User: The target is an ArsR family DNA-binding transcriptional regulator from Actinomycetes.

Target sequence: MSDGVFAALANPTRRAVLTLLQRNGPMAVGDIAAALDVVGPTLSGHLKVLRAADLVDTRRQGTTIRYVTKMSVLEGAIAELMENMRLGARNGEVSDGDD

Starting antibody Fv, numbered sequentially along each chain: VH: QVQLQESGPGLVKPSETLSLTCTVSGFSVSGYAWHWVRQAPGKGLEWLGVIESDGDTDYNTPFTSRLTISVDTSKNQFSLKLSSVTAADTAVYYCARGGQNESAHWGQGTLVTVSS VL: EIVLTQSPDFQSVTPKEKVTITCRASQSIDKFLHWYQQKPDQSPKLLIKHATTLVSGIPSRFSGSGSGTDFTLTINSLEAEDAATYYCQQDLTYPLTFGQGTKLEIK

Modelled complex:
Amino acid sequence: MSDGVFAALANPTRRAVLTLLQRNGPMAVGDIAAALDVVGPTLSGHLKVLRAADLVDTRRQGTTIRYVTKMSVLEGAIAELMENMRLGARNGEVSDGDD
Amino acid sequence: QVQLQESGPGLVKPSETLSLTCTVSGFSVSGYAWHWVRQAPGKGLEWLGVIESDGDTDYNTPFTSRLTISVDTSKNQFSLKLSSVTAADTAVYYCARGGQNESAHWGQGTLVTVSS
Amino acid sequence: EIVLTQSPDFQSVTPKEKVTITCRASQSIDKFLHWYQQKPDQSPKLLIKHATTLVSGIPSRFSGSGSGTDFTLTINSLEAEDAATYYCQQDLTYPLTFGQGTKLEIK
């Protein structure tokens, strides 16, 4: 589960998308492309990867679709990684997160 | 400053391969998408294709069988090969980058003439 | 493939007058529309990005408007140096496409 999140974060443009959305709140795809100065096909591919990792979602605002971050997913993946590293280091059982 | 400069032979014989290199200075070729665009004399602009930051390519439909775009990170360059050229491939060829925060950066262009 | 159709193909204009150039897309391209200026023997120069955003360093007499399928480039008080060919370009989808161009001349 969290492997998909970290794979999605491995690209600097995808991290820039998340940072932009966190700073500015919900944004339409055209406004994201303008802020990052990327062409539509490139951005669409990145948003697809981020959505598949559940790091972004969409919200309808009138006739406009806006992207939002799902910070709880990112926070959960980081927490799971940290817990696995602590439990592994203590010779304890590694908990496989179902969440 | 960021600069893109096209280089290669100005004259290519019909049926041969047109080969151009774009040298990038001021920043790394890694992590960006790189485009080729051409303009036949007296005509409009025609997009040829792109190589994305992950190495994926997308070529305009008329060129899918003849066009190869590649990157050489060790030389900070990207290149164009267009095989089986005819007089219709005579054009000024431009390399370009899509910018992250500003306008696209274009090279100065180089004229390639296809003639026997 | 998204076709961009510019109007007019050619315009001869008196200095200081207002010029408008239109670009129609064959399908909605949101704000993925950009305007370029090209002078003879030069590479294209980006004027307006994302339909309405003036590029840094471009004179304020240039402006862009529109979204979806209908777009306009406006030069509010034409200068002699504005004689050039103007292109619209879309980057919503591959292949990237350009309008056929609009040539402006000074009377």
């Amino acid at each position: 589960m969290s492997d998909g999140v970290f794979a999605a974060l491995a690209n600097p443009t995808r991290r820039a998308v998340l940072t932009l959305l966190q700073r500015n709140g919900p944004m339409a795809v055209g406004d994201i492309a303008a802020a990052l100065d990327v062409v539509g096909p490139t951005l669409s591919g990145h948003l697809k990867v981020l959505r598949a990792a559940d790091l972004v979602d969409t919200r309808r605002q009138g006739t406009t679709i806006r992207y939002v971050t799902k910070m709880s997913v990112l926070e959960g993946a980081i927490a799971e990684l940290m817990e696995n590293m602590r439990l592994g280091a203590r010779n304890g059982e590694v908990s496989d997160g179902d969440d | 400053q960021v600069q893109l400069q096209e280089s290669g032979p100005g004259l290519v014989k019909p049926s041969e391969t047109l080969s151009l290199t774009c040298t990038v200075s001021g920043f790394s070729v890694s992590g960006y998408a790189w485009h080729w665009v051409r303009q036949a004399p007296g005509k409009g602009l025609e997009w040829l294709g792109v190589i994305e930051s992950d190495g994926d390519t997308d070529y305009n439909t008329p060129f899918t069988s003849r066009l190869t775009i590649s990157v050489d990170t060790s030389k900070n360059q990207f290149s164009l090969k267009l095989s089986s050229v005819t007089a219709a491939d005579t054009a000024v060829y431009y390399c370009a980058r899509g910018g992250q925060n500003e306008s696209a950066h274009w090279g100065q262009g180089t004229l390639v003439t296809v003639s026997s | 493939e998204i076709v961009l159709t510019q109007s007019p193909d050619f315009q001869s204009v008196t200095p200081k007058e207002k010029v408008t150039i239109t670009c129609r897309a064959s399908q909605s391209i949101d704000k993925f529309l950009h305007w370029y200026q090209q002078k003879p023997d030069q590479s294209p120069k980006l004027l307006i990005k994302h339909a309405t955003t003036l590029v840094s360093g471009i004179p304020s007499r240039f402006s862009g408007s529109g979204s979806g399928t209908d777009f306009t480039l406006t030069i509010n008080s034409l200068e002699a140096e504005d004689a050039a060919t103007y292109y619209c370009q879309q980057d919503l989808t591959y292949p990237l496409t350009f309008g056929q161009g609009t040539k402006l001349e000074i009377k």

All structures and binding effects here come from a prediction model, so they are presumably reasonable guesses, but none is measured.

What does VH G98->F do?

Advisor: Predicted binding is much stronger, and this mutant becomes the template for further edits. The starting design has no reliable placement on the target, whereas the mutant docks with F98, in CDR-H3, grazing target D37 and V39. Such light contact hardly explains the gain, so replacing a flexible glycine may also steady the loop.

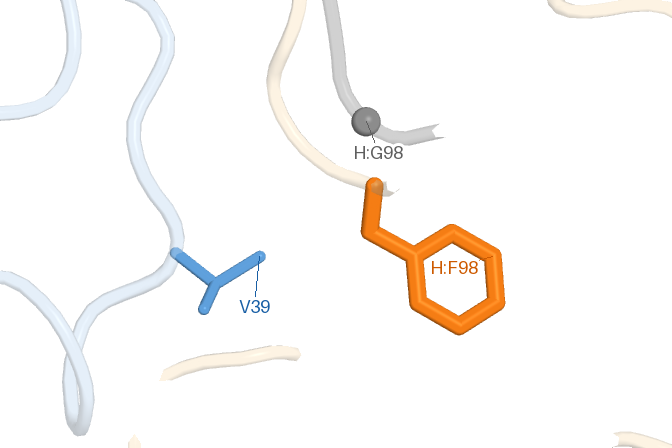
VH G98->F beside target V39, with the old residue gray, the new one orange and the target blue. In every panel, a dashed line is a polar contact in that particular model; a bond that most other predictions lack is treated as absent in the text.

User: What about VH N101->H with VL D91->F?

Advisor: The pair ranks lower and is dropped. In CDR-H3, N101 has a backbone hydrogen bond to target D37, while H101 finds no lasting contact. In CDR-L3, F91 keeps the aspartate's packing against target V39 and its backbone bond to G40. A salt bridge between VL K31 and target D31 also disappears, but neither edit can be blamed alone.

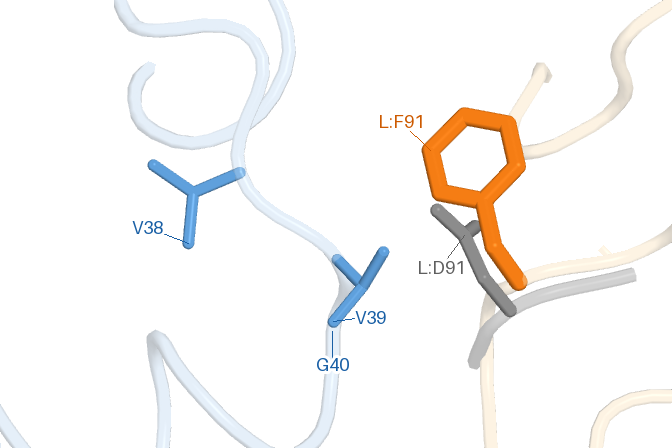
VL D91->F with target V38, V39 and G40.

User: And VH G99->S with VL F32->H?

Advisor: Predicted binding is greatly reduced, so the template stays. VH G99 bonds backbone to backbone with target V38, and F32 in CDR-L1 lies against target G30, A33 and G40. The mutant has no dependable pose. Serine may restrict the loop, or polar histidine may suit that small-residue patch poorly.

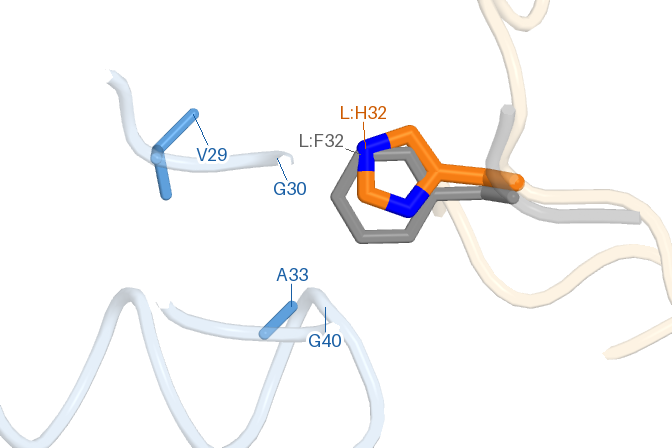
VL F32->H overlaid on the template's pose, with target V29, G30, A33 and G40.

User: How does VH N101->G with VH E102->R fare?

Advisor: Predicted binding is essentially unchanged, and the pair is not kept. Position 101 trades its backbone bond to target D37 for one to L36. R102 brushes target D37, where E102 has no stable contact, but the opposite charges form no evident salt bridge.

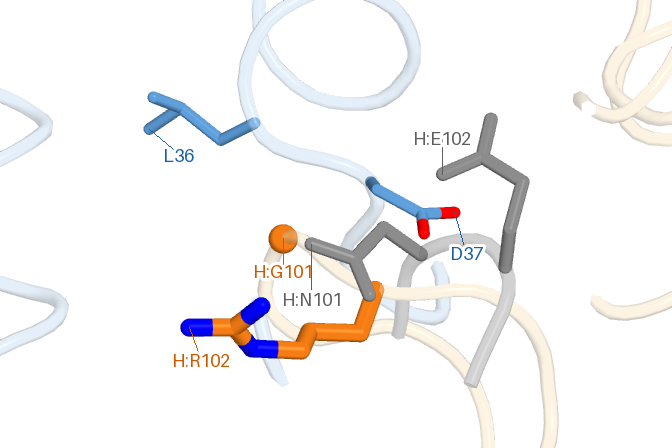
VH N101->G and E102->R near target L36 and D37, with the template overlaid on the mutant's pose.

User: What happens with VH E52->L and VL D91->T?

Advisor: This mutant is expected to be a far weaker binder and is discarded. In the template, E52 in CDR-H2 rests against target T42 and hydrogen-bonds to it, while VL D91 holds target V39 and G40. The mutant cannot be placed reliably. Leucine's side chain cannot make that hydrogen bond, a plausible cause, though the threonine may contribute.

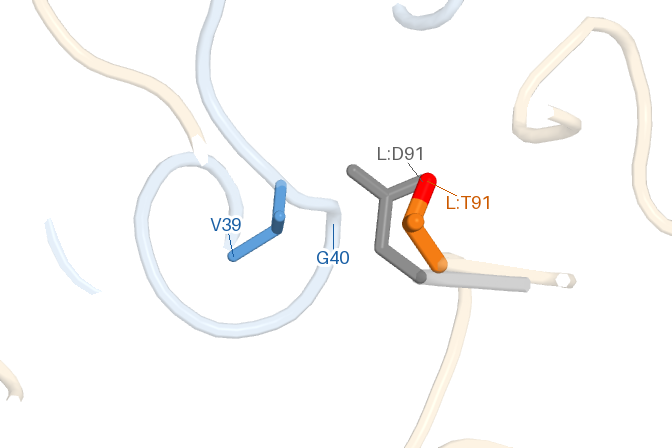
VL D91->T with target V39 and G40.

User: And VL Y94->M?

Advisor: It ranks far lower, so tyrosine stays. Y94, in CDR-L3, lies against target P41 and hydrogen-bonds to T42, and with methionine no convincing pose remains. The site probably needs both a flat ring against the proline and a polar group for the threonine, and methionine replaces neither.

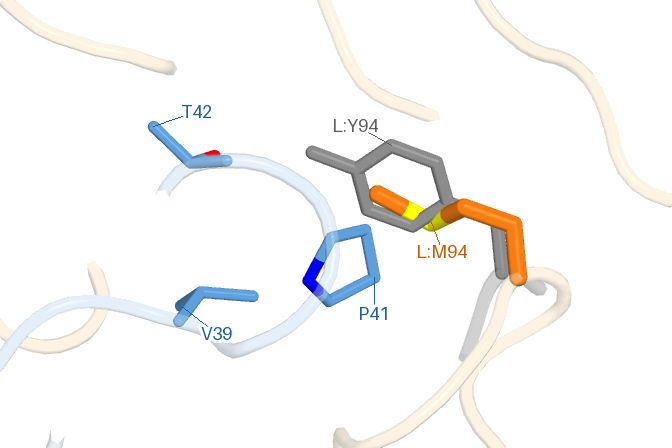
VL Y94->M with target V39, P41 and T42.

User: What does VH G99->D do?

Advisor: The mutant is predicted to bind more weakly, and glycine is retained. Aspartate touches target V38 but loses the backbone bond to it, and the bond from VH G31 to target N11 goes too. A side chain here may shift the loop and the binder's seating with it.

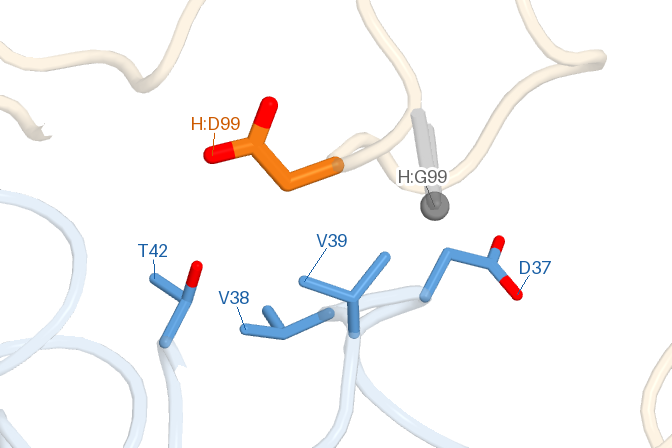
VH G99->D with target D37, V38, V39 and T42.

User: How about VH Y32->F?

Advisor: It ranks about level, leaving the template as it is. Either ring at this CDR-H1 position sits against target P12, suggesting that the hydroxyl adds little.

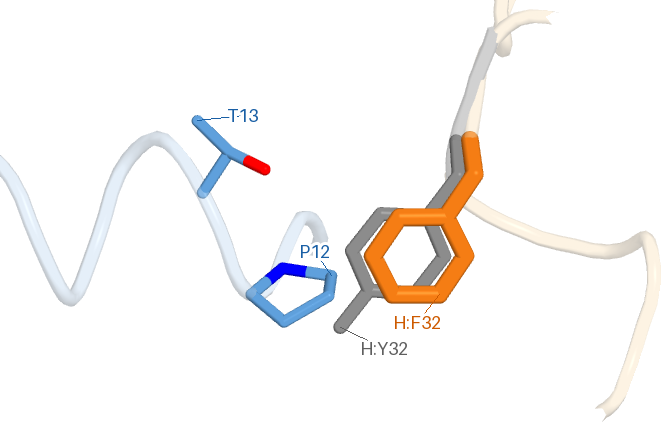
VH Y32->F with target P12 and T13.

User: And VH N101->G on its own?

Advisor: Predicted binding is improved, and G101 joins F98 in the template. The contacts do not explain this, since the backbone bond to target D37 gives way to a faint touch. Glycine may allow a more comfortable turn in the loop. The earlier pairing with VH E102->R shows no gain, so arginine seems to cancel the benefit.

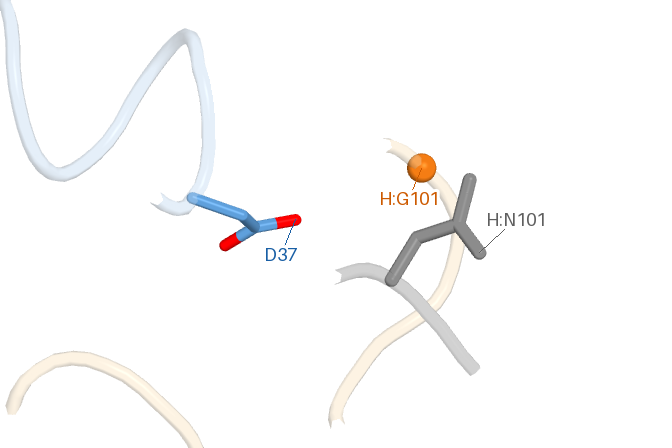
VH N101->G beside target D37.

User: What comes of VH G99->F?

Advisor: Predicted binding is much weaker, and the edit is dropped. In the current template G99 only skims target D37, whereas phenylalanine presses against target D37, V38 and V39 and has a backbone bond to V38. Those added contacts do not account for the loss. As with aspartate, the loop may pay for giving up glycine's small size and backbone freedom.

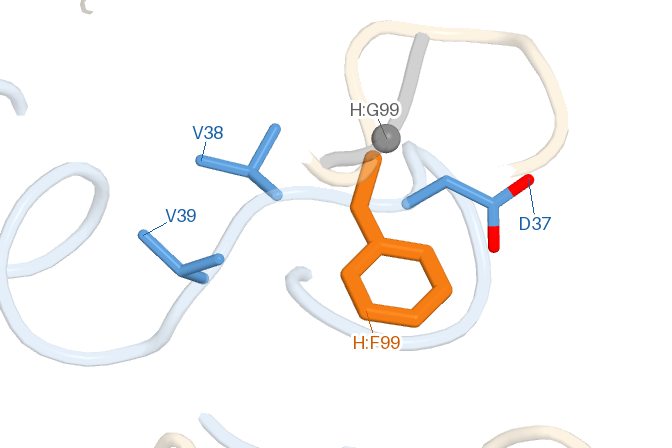
VH G99->F with target D37, V38 and V39.

User: What about VL D91->V?

Advisor: Predicted binding is about the same, so D91 remains. Valine preserves the packing against target V39 and the backbone bond to G40, which suggests the charge is dispensable. VH G101 gains a backbone bond to target L36 and VL H50 gains contact with target A33, without net benefit.

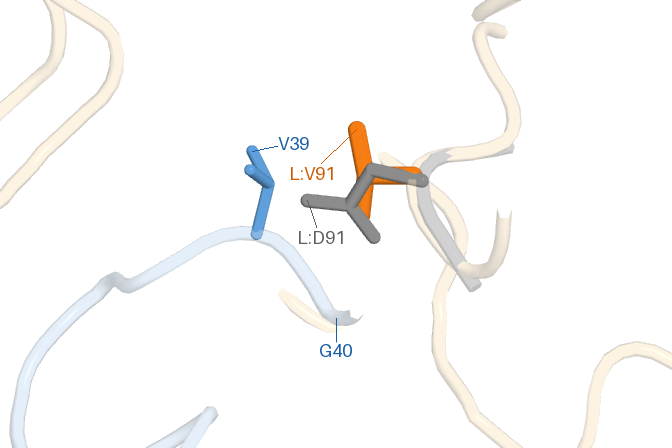
VL D91->V with target V39 and G40.

User: And VH S53->Y with VH G99->D?

Advisor: The mutant ranks far below the template and is set aside. S53 in CDR-H2 hydrogen-bonds to target N11, and VH G99 lightly meets target D37, but after the edits the placement is uncertain. D99 is already unfavorable in an earlier template, and bulky tyrosine may add crowding near target N11.

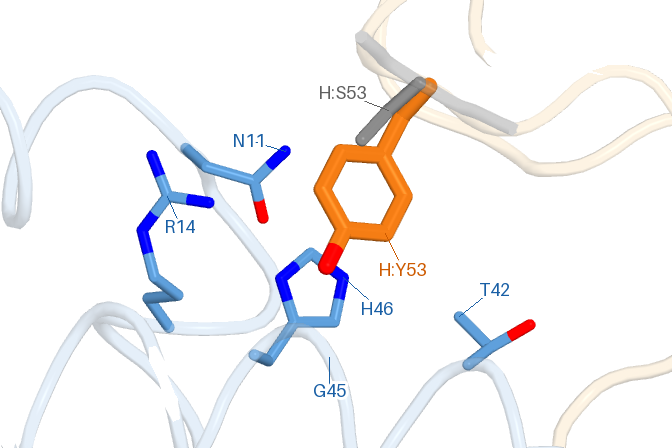
VH S53->Y overlaid on the template's pose, with target N11, R14, T42, G45 and H46.

User: How do VH G31->A and VH S53->T do together?

Advisor: Predicted binding is reduced, and neither is kept. A31, in CDR-H1, retains the backbone bond to target N11 and adds contact with P12. VH T53 loses serine's hydrogen bond, only brushing target N11, R14 and H46, and VL K49 loses contact with target D37. The missing hydrogen bond could be responsible, but the edits are not tested separately.

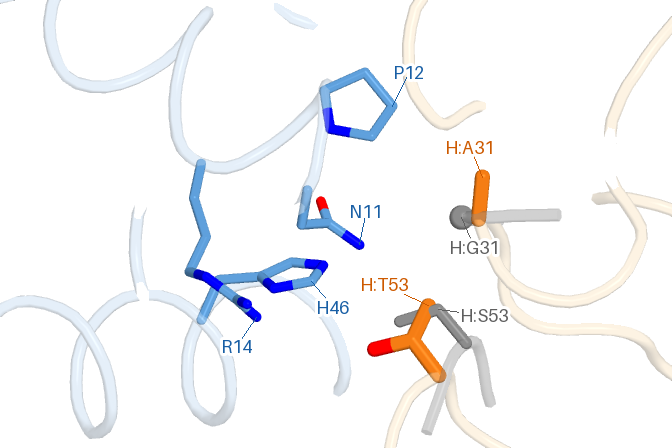
VH G31->A and S53->T with target N11, P12, R14 and H46.

User: What about VH G101->Y with VL D91->L?

Advisor: This pair is predicted to bind far more weakly, so the template stands. Beforehand, VH G101 grazes target D37 and VL D91 engages target V39 and G40; afterwards there is no trustworthy pose. Tyrosine may disrupt a turn that favors glycine, although leucine could also fit poorly where valine is tolerated.

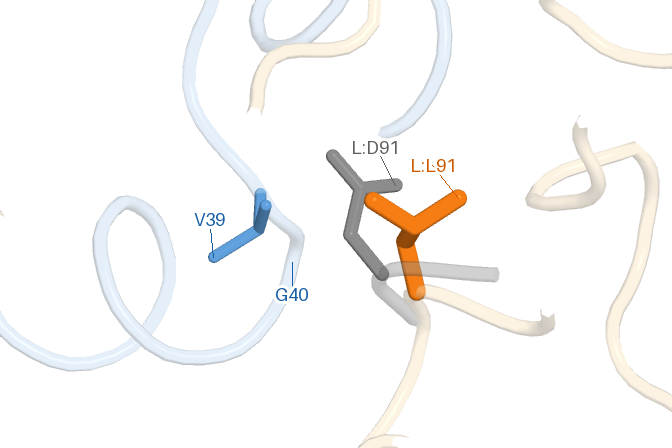
VL D91->L with target V39 and G40.

User: And VH F98->V?

Advisor: Predicted binding is effectively unchanged, and F98 stays. In this template phenylalanine rests against target V39. Valine scarcely reaches it, while VH G101 gains a backbone bond to target D37. Having a side chain at 98 may matter more than having a ring.

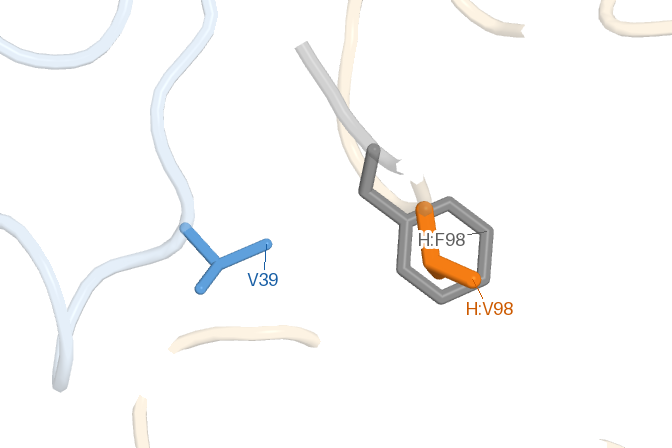
VH F98->V beside target V39.

User: What do VH A33->P and VH Q100->N do?

Advisor: The mutant is expected to be a stronger binder and becomes the template. In CDR-H1, P33 sits against target T42, which alanine hardly reaches. In CDR-H3, N100 keeps only slight contact with target D37 in place of glutamine's backbone bond. Proline may fill space and stiffen its loop, but the credit belongs to the pair.

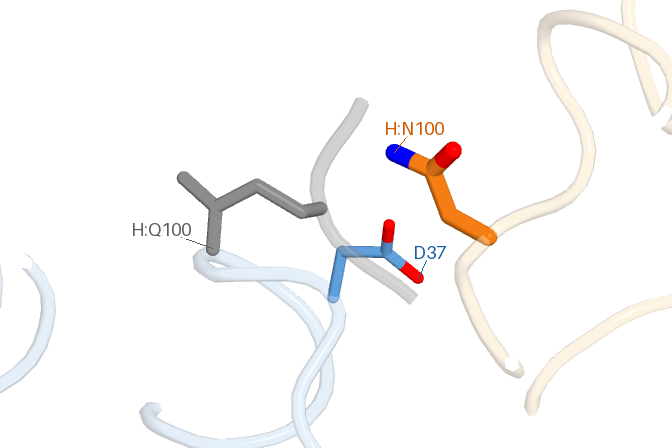
VH Q100->N beside target D37, with the earlier binder overlaid on the mutant's pose.

User: And VH P33->Y?

Advisor: Predicted binding is sharply reduced, so proline is retained. Its fit against target T42 gives way to a complex with no reliable arrangement. Tyrosine is probably too large for a space that accepts alanine or proline.

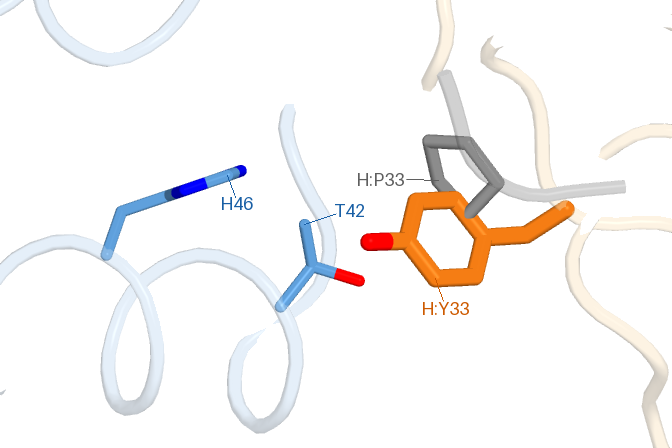
VH P33->Y with target T42 and H46.

User: Which design ranks highest overall, and what does this target want from a binder?

Advisor: The best carries VH A33->P, G98->F, Q100->N and N101->G. It ranks far above the start, with moderate confidence in its predicted interface.

Its sequence is: VH: QVQLQESGPGLVKPSETLSLTCTVSGFSVSGYPWHWVRQAPGKGLEWLGVIESDGDTDYNTPFTSRLTISVDTSKNQFSLKLSSVTAADTAVYYCARFGNGESAHWGQGTLVTVSS VL: EIVLTQSPDFQSVTPKEKVTITCRASQSIDKFLHWYQQKPDQSPKLLIKHATTLVSGIPSRFSGSGSGTDFTLTINSLEAEDAATYYCQQDLTYPLTFGQGTKLEIK

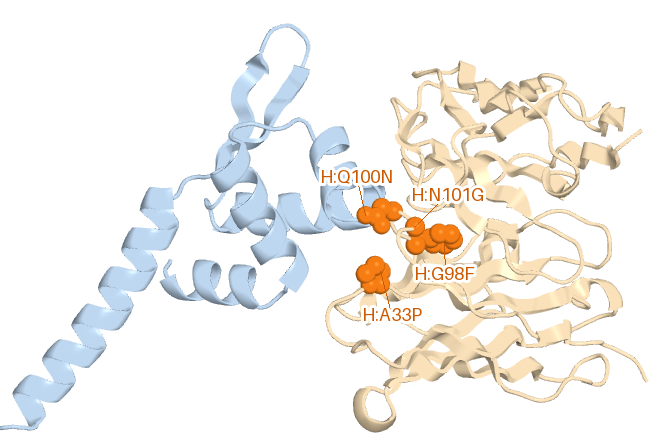
The whole final complex, with the target pale blue, the binder pale orange and side chains that differ from the start as orange spheres.

The predictions favor a binder that grips the target from V39 to T42, where a loop enters a helix. VL Y94 supplies a ring against target P41 and a hydrogen bond to T42, which VH E52 also bonds and compact VH P33 rests against. VL 91 meets target V39 and bonds to G40 through its backbone, with aspartate or valine serving equally. Nearby, the rings of VL F32 and H50 cover the small target residues G30, A33 and A34. At target N11 and P12, the favored arrangement is hydrogen bonds from the VH G31 backbone and small, polar VH S53, plus an aromatic ring at VH 32.

In CDR-H3, shape appears to matter more than added contact: the predictions favor phenylalanine or valine at VH 98 and glycine at 99 and 101. They argue against replacing VH G99, putting tyrosine at VH 33 or swapping VL Y94 for methionine. Changes to VH E52, VH S53 and VL F32, and rings at VH 101, also look risky, though that evidence comes only from paired edits.